# Mutating a minibinder against dTDP-4-dehydrorhamnose 3,5-epimerase

Target, dTDP-4-dehydrorhamnose 3,5-epimerase from Flavobacteriales: MELPGIIEGGKHSDDRGNLFFNRNFDASEIKRIYFIENKDIHFVRGWTGHKIEQRWFTASHGSFIIKLVTLEDFEKSKKEPQIFEFELNSKKLDIIHIPKGYATAIQSKETDSKLLVMADYRLGEINDDYRYPLDYFENL

Starting binder: QSFFARMFKYMQERDYAAMYELLIEHKKNGGDPEELARGLRIYRSFLEMDERERRGGASAPELRQ

The two are predicted to dock like this:
């Protein structure tokens, strides 16, 4: 199972303003993008997962806490799954890679946070959506 | 098959009647109260999640993300 991780990006500032960049990200497989804005900092959006599709998250504004759990752990009904947790801010163009086989839970850390999501499949191209209630696991 | 393996199967099928009957059966057979409480909570949460999707007319994939 591939592990999720941060693809570290950067920011450059000069008299023209700011350039947010990521030299380590290859966008050639991206086939779909969308933005998420949660209604407030208390709302948690999830669990949403894919067995085939990969996703990449970056904060265009504000900051987020992103939790990941394997879809296998939902299927095994584990009481205490391994949780991968990332903090993501918009100070530079960092990107979280979410491999196939993970579900995500997304929570904004501050108001007016906006999350850019990139995926390697077109919307509706495959039947690959797996959704579970947020309280599926007792330890979250 | 374990209690949660059977519950998961019915969850994937969205067979709420079977999930409910499984909870009743497990309790009658002396099932672990902690497992029953967790199973019942998950059952109710799945019902609520599914109802929100149906009520909102969220057949389009982007509306469920």
């Amino acid at each position: 199972m591939e592990l999720p991780g941060i693809i570290e990006g950067g920011k450059h500032s000069d008299d023209r303003g700011n350039l947010f960049f990521n030299r380590n990200f290859d966008a050639s497989e991206i086939k779909r993008i969308y933005f998420i804005e949660n209604k407030d900092i208390h709302f948690v959006r999830g669990w949403t997962g894919h067995k085939i599709e990969q996703r990449w998250f970056t904060a265009s504004h504000g900051s987020f806490i992103i939790k990941l759990v394997t879809l296998e752990d939902f299927e095994k009904s584990k009481k205490e799954p391994q949780i991968f947790e990332f903090e993501l801010n918009s100070k530079k163009l960092d990107i979280i890679h979410i491999p196939k086989g993970y579900a995500t839970a997304i929570q904004s850390k501050e108001t007016d946070s906006k999350l850019l999501v990139m995926a390697d499949y077109r919307l509706g191209e495959i039947n690959d959506d797996y959704r579970y209630p947020l309280d599926y696991f007792e330890n979250l | 098959q374990s209690f949660f393996a059977r519950m998961f199967k019915y969850m994937q099928e969205r067979d709420y009647a079977a999930m409910y009957e499984l909870l009743i059966e497990h309790k009658k057979n002396g099932g672990d109260p902690e497992e029953l409480a967790r199973g019942l909570r998950i059952y109710r949460s799945f019902l609520e999640m599914d109802e929100r999707e149906r009520r909102g007319g969220a057949s389009a994939p982007e509306l469920r993300q």

All structures and binding outcomes here are computed predictions, not laboratory measurements.

## Binder helix 3 and the tail

Problem: Does I42E improve the binder's predicted fit to the target?

Solution: No, predicted binding worsens. In the parent (the best design so far, here the starting binder), helix 3 residue I42 packs against target Y136. The mutant cannot be placed reliably, but a charged carboxylate is probably a poor replacement for a hydrocarbon against this ring.

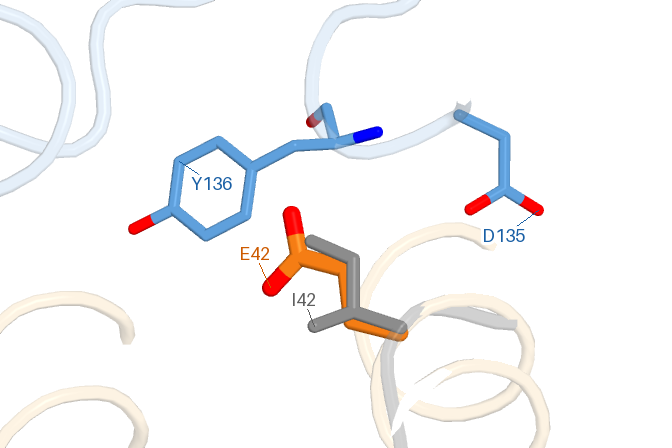
I42E overlaid on the parent's pose near target D135 and Y136, with the old side chain gray, the new one orange and target residues blue. Dashes in these pictures mark polar contacts in a single prediction; the description keeps to bonds found in a majority of the models.

Problem: Would the F46M mutant bind better or worse than the parent?

Solution: Worse, by prediction. Binder F46 rests on target Y132 and P133. The mutant's placement is uncertain, though flexible methionine may cover these rings less well than a flat phenyl group.

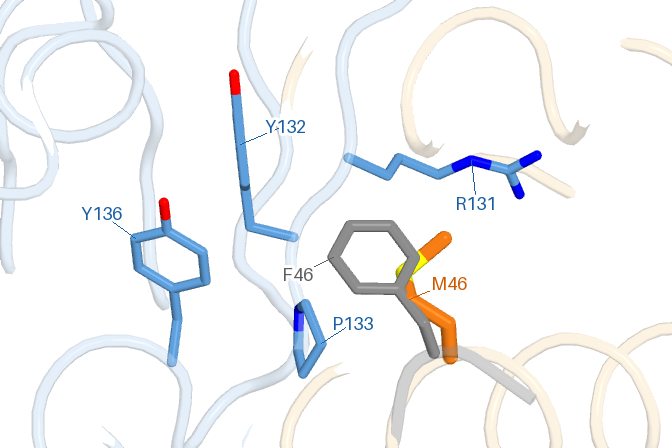
F46M near target R131, Y132, P133 and Y136.

Problem: What is the expected effect of E53K on binding?

Solution: It is expected to diminish binding. Binder E53 forms a salt bridge with target R131. No dependable structure emerges, but lysine would presumably turn that attraction into repulsion.

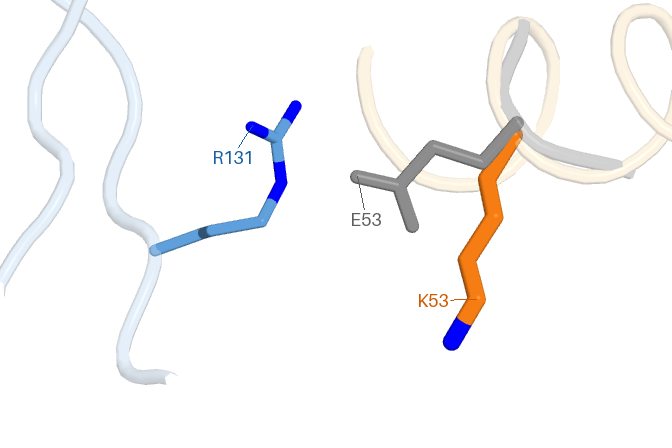
E53K overlaid on the parent's pose near target R131.

Problem: Is R41Y+M49L+E53I a stronger or weaker binder than the parent?

Solution: Weaker, in the prediction. Binder R41 pairs with target D135 and E138, M49 packs on target R131 and Y132, and E53 pairs with that same arginine. Removing both charges is a plausible cause, but the mutant's pose is uncertain and no single mutation can be blamed.

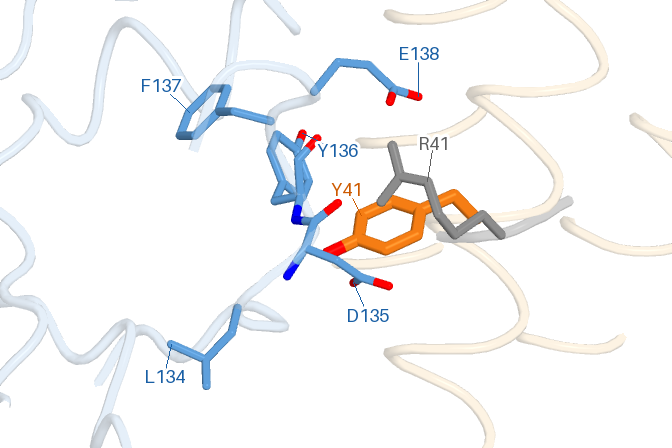
R41Y overlaid on the parent's pose near target D135, Y136 and E138.

Problem: Does E62S hurt binding?

Solution: No, predicted binding is essentially unchanged. In the binder's tail, E62 packs on target L123, whereas serine makes a backbone hydrogen bond to target D129. Binder P61 also leaves L123, and Q65 loses its bond to target R32. These tail contacts appear exchangeable, and the parent stays.

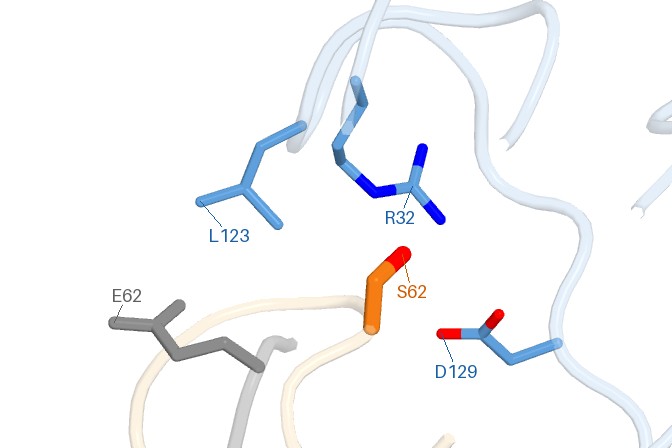
E62S near target R32, L123 and D129.

Problem: Does E34S+S45N+F46I improve complementarity with the target?

Solution: No, modelled binding worsens. Binder E34 pairs with target K79, S45 touches target P133 and hydrogen-bonds to D135, and F46 covers target Y132 and P133. With three sites altered and no trustworthy pose, the cause stays open.

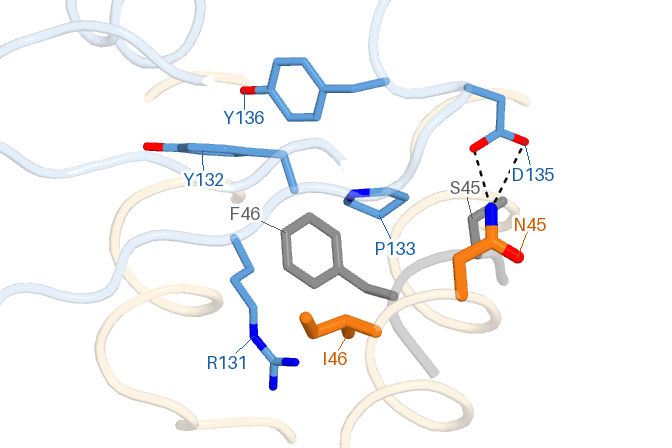
S45N and F46I near target Y132, P133 and D135.

## Binder helix 1 and the target's tyrosines

Problem: Would F8N bind better or worse than the parent?

Solution: Far better, by prediction, and it becomes the parent. In binder helix 1, F8 packs on target F74, E75 and Y132. Asparagine still touches Y132, adds packing on Y136, and hydrogen-bonds to both Y136 and the F74 backbone.

Its neighbors adjust too. Binder M11 moves from target Y136 to P133, while Q12 trades its bond to target Y132 for packing on Y130 and a bond to the R131 backbone. A small amide apparently suits this aromatic site by satisfying polar groups that phenylalanine cannot.

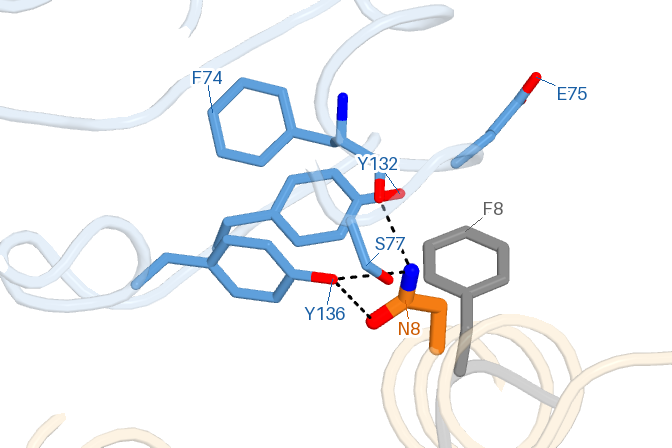
F8N near target F74, E75, Y132 and Y136.

Problem: What is the expected effect of Q12H?

Solution: It is expected to diminish binding greatly. Histidine keeps binder Q12's packing on target Y130 but loses the bond to the R131 backbone, perhaps because the ring lacks glutamine's reach. Binder F46 also loses contact with target R131, and Q65 its bond to target Y34.

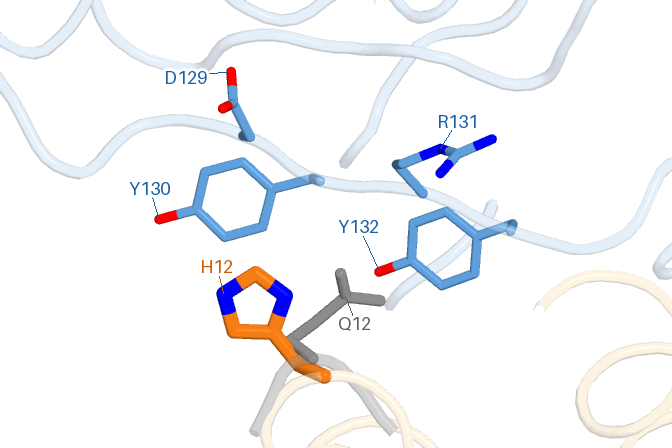
Q12H near target Y130, R131 and Y132.

## The target's charged residues around R131 and D135

Problem: Is E48R a stronger or weaker binder than the parent?

Solution: It is predicted to be weaker. Binder E48, in helix 3, has no lasting target contact, while arginine forms a salt bridge with target D135. However, binder R41 loses its own bridge to D135, gaining a bond to the Y136 backbone, and F46 leaves target R131. The new ion pair seems to displace an old one.

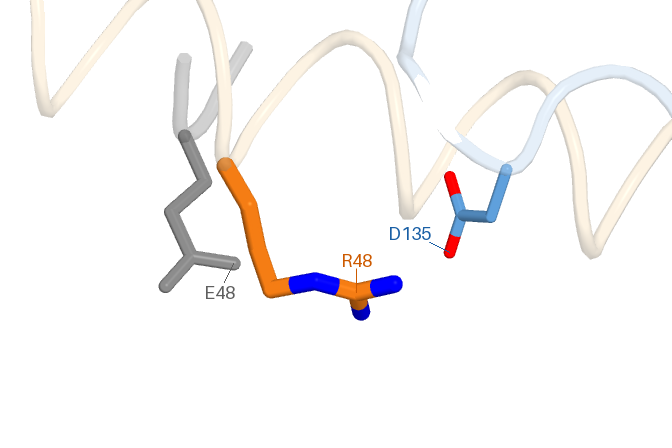
E48R near target D135.

Problem: Does Q12H+E48R+E53D hurt binding?

Solution: Yes, predicted binding suffers badly. Binder H12 packs on and hydrogen-bonds to target Y132, giving up glutamine's Y130 and R131 contacts. R48 again takes target D135 from binder R41. D53 keeps the bridge to target R131, although binder R64 now sits near that positive charge. Q12H and E48R each lose alone, so aspartate cannot be judged here.

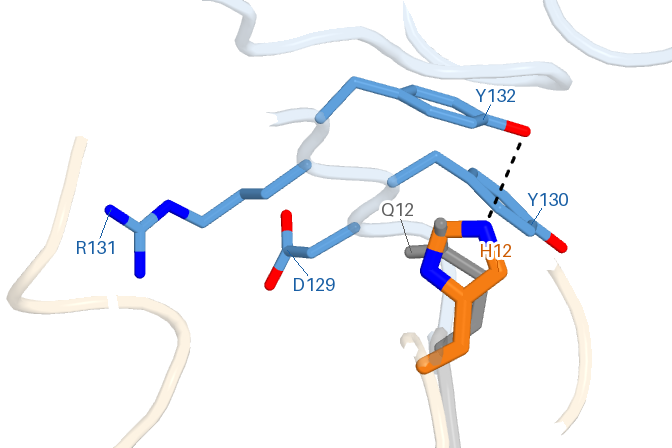
Q12H near target Y130, R131 and Y132.

Problem: Does R41L improve complementarity with the target?

Solution: No, computed binding worsens sharply. Binder R41 bridges target D135 and E138 and bonds to the D135 backbone, whereas leucine only packs on target N139. Binder N8 also loses packing on target Y136, and R38 its bond to the S77 backbone. This acidic loop seems to need a positive partner.

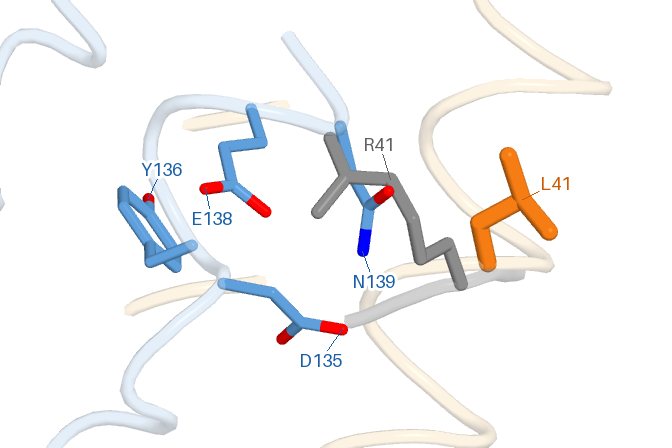
R41L near target D135, E138 and N139.

Problem: Would E53M bind better or worse than the parent?

Solution: Far worse, by prediction. Methionine packs on target R131 but cannot replace binder E53's salt bridge, and binder R64 comes close to the same arginine. Together with E53K, this suggests that position 53 needs its negative charge.

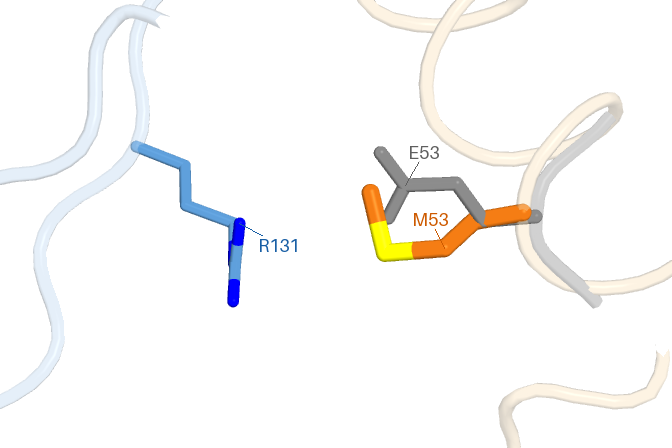
E53M near target R131.

## The target's Y130–P133 segment and S77 loop

Problem: What is the expected effect of N8I+Q12K+F46Y?

Solution: It is expected to diminish binding greatly. The mutant has no reliable pose. Isoleucine cannot make binder N8's side-chain hydrogen bonds, and the other mutations alter Q12's contacts with target Y130 and R131 and F46's packing on R131, Y132 and P133. This mutant alone cannot separate their effects.

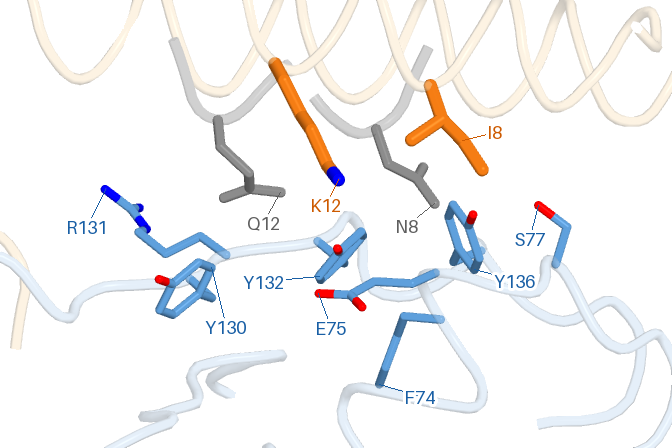
N8I and Q12K near target F74, Y130, R131 and Y136.

Problem: Is F46Y alone a stronger or weaker binder than the parent?

Solution: Much weaker, in the prediction. Binder F46 touches target R131, Y132 and P133, while tyrosine keeps only P133. Binder M49 shifts from target R131 to Y132. The added hydroxyl may not fit, and with F46M this points to a site that prefers a plain aromatic ring.

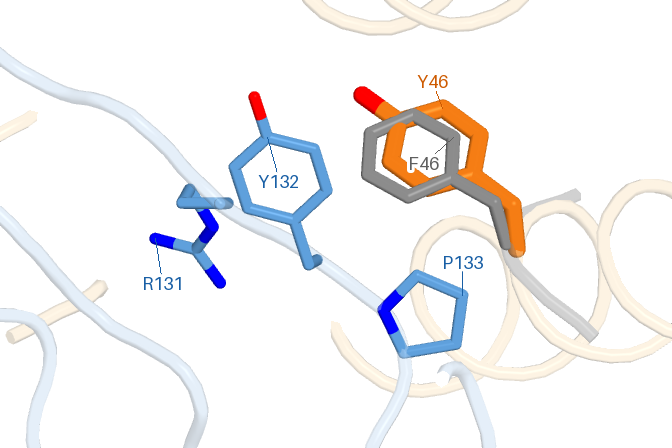
F46Y near target R131, Y132 and P133.

Problem: Does Q12K alone hurt binding?

Solution: Yes, predicted binding falls steeply. Lysine loses binder Q12's contacts with target Y130 and R131 and lies near the positive target K51. Binder M11 also leaves target Y132 and P133. Repulsion may contribute, but the loss shared with Q12H is the bond to the R131 backbone.

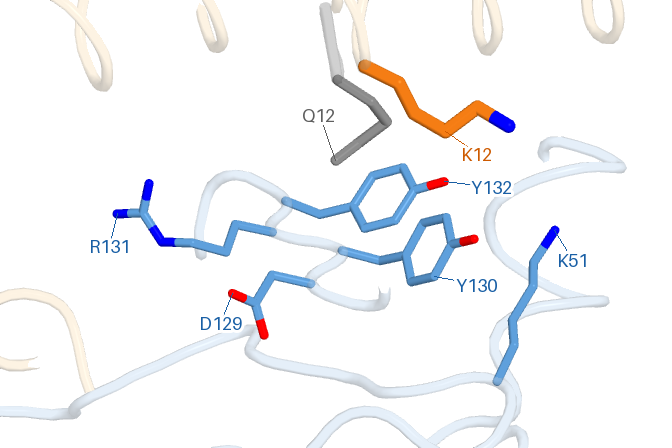
Q12K near target K51, Y130 and R131.

Problem: Does R38L improve complementarity with the target?

Solution: No, modelled binding is far worse. Binder R38, in helix 3, packs on target S77 and hydrogen-bonds to the backbone of S77 and K78. The mutant's position is unresolved, but leucine's side chain cannot donate those bonds, which probably explains the loss.

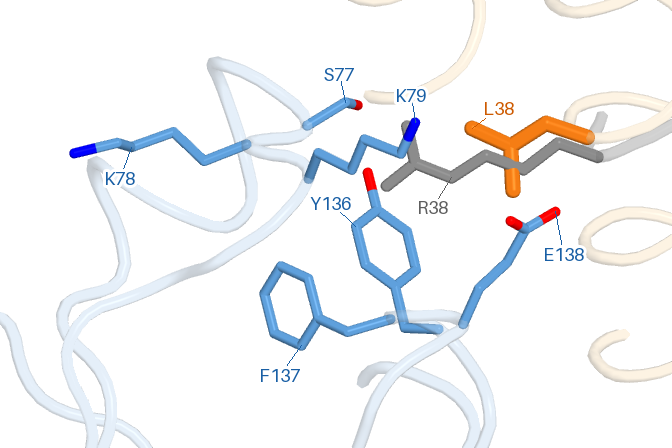
R38L near target S77, K78 and K79.

Problem: Would N8P+Q12K+E53D bind better or worse than the parent?

Solution: Worse, by prediction. Binder P8 packs on target E75 and Y132 without asparagine's hydrogen bonds. K12 keeps target Y130 and bonds to N127 and the D129 backbone instead of R131, while D53 retains its bridge to R131. The drop is smaller than for Q12K alone, possibly because lysine finds partners here, but the individual contributions are unknown.

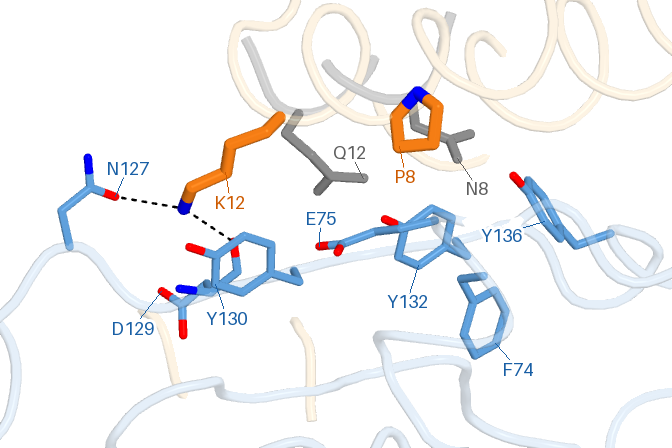
N8P and Q12K near target E75, N127, D129, Y130 and Y132.

Problem: What is the expected effect of M11A+E48R+G56R?

Solution: It is expected to enhance binding, and this mutant becomes the parent. Alanine gives up binder M11's packing on target Y132 and P133, while binder Q12 gains contact with Y132 and F46 shifts from target R131 to Y136. R48 again takes target D135 from binder R41. R56, replacing a glycine with no lasting contact, lies near the like-charged target R131.

The contacts do not clearly explain the gain. A smaller residue 11 may let its neighbors settle, but E48R loses alone and neither other mutation is tested singly, so the credit belongs to the combination.

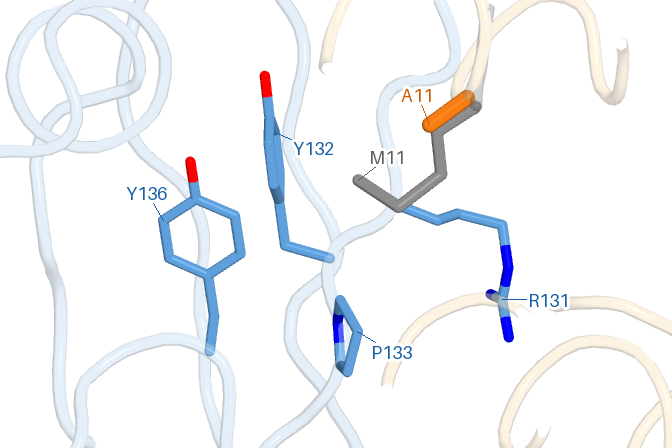
M11A near target Y132, P133 and Y136.

## The whole interface

The best design carries F8N+M11A+E48R+G56R. It is predicted to bind far better than the starting binder, with a confidently modelled interface.

Final binder: QSFFARMNKYAQERDYAAMYELLIEHKKNGGDPEELARGLRIYRSFLRMDERERRRGASAPELRQ

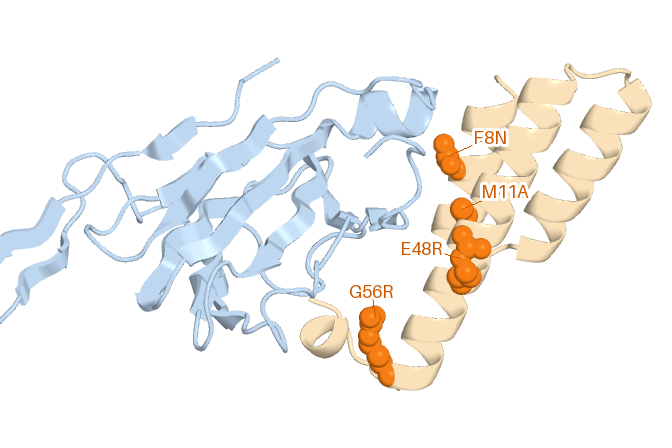
The final complex, with the target pale blue, the binder pale orange and side chains that differ from the start as orange spheres.

The predictions favor two amides on binder helix 1: asparagine at 8 for target Y136 and the F74 backbone, and glutamine at 12 for target Y130 and the R131 backbone. On helix 3, they favor nonpolar isoleucine at 42 and phenylalanine at 46 against target Y132, P133 and Y136. Around these, they favor arginine at 38 for the target's S77–K78 backbone, arginine at 41 for its acidic D135–E138 loop, and glutamate at 53 for its R131. Binder position 62 tolerates serine, while A11, R48 and R56 are supported only as a set.

The predictions argue against histidine or lysine at binder position 12, leucine at 38 or 41, an acid at 42, methionine or tyrosine at 46, arginine at 48 on its own, and loss of the negative charge at 53.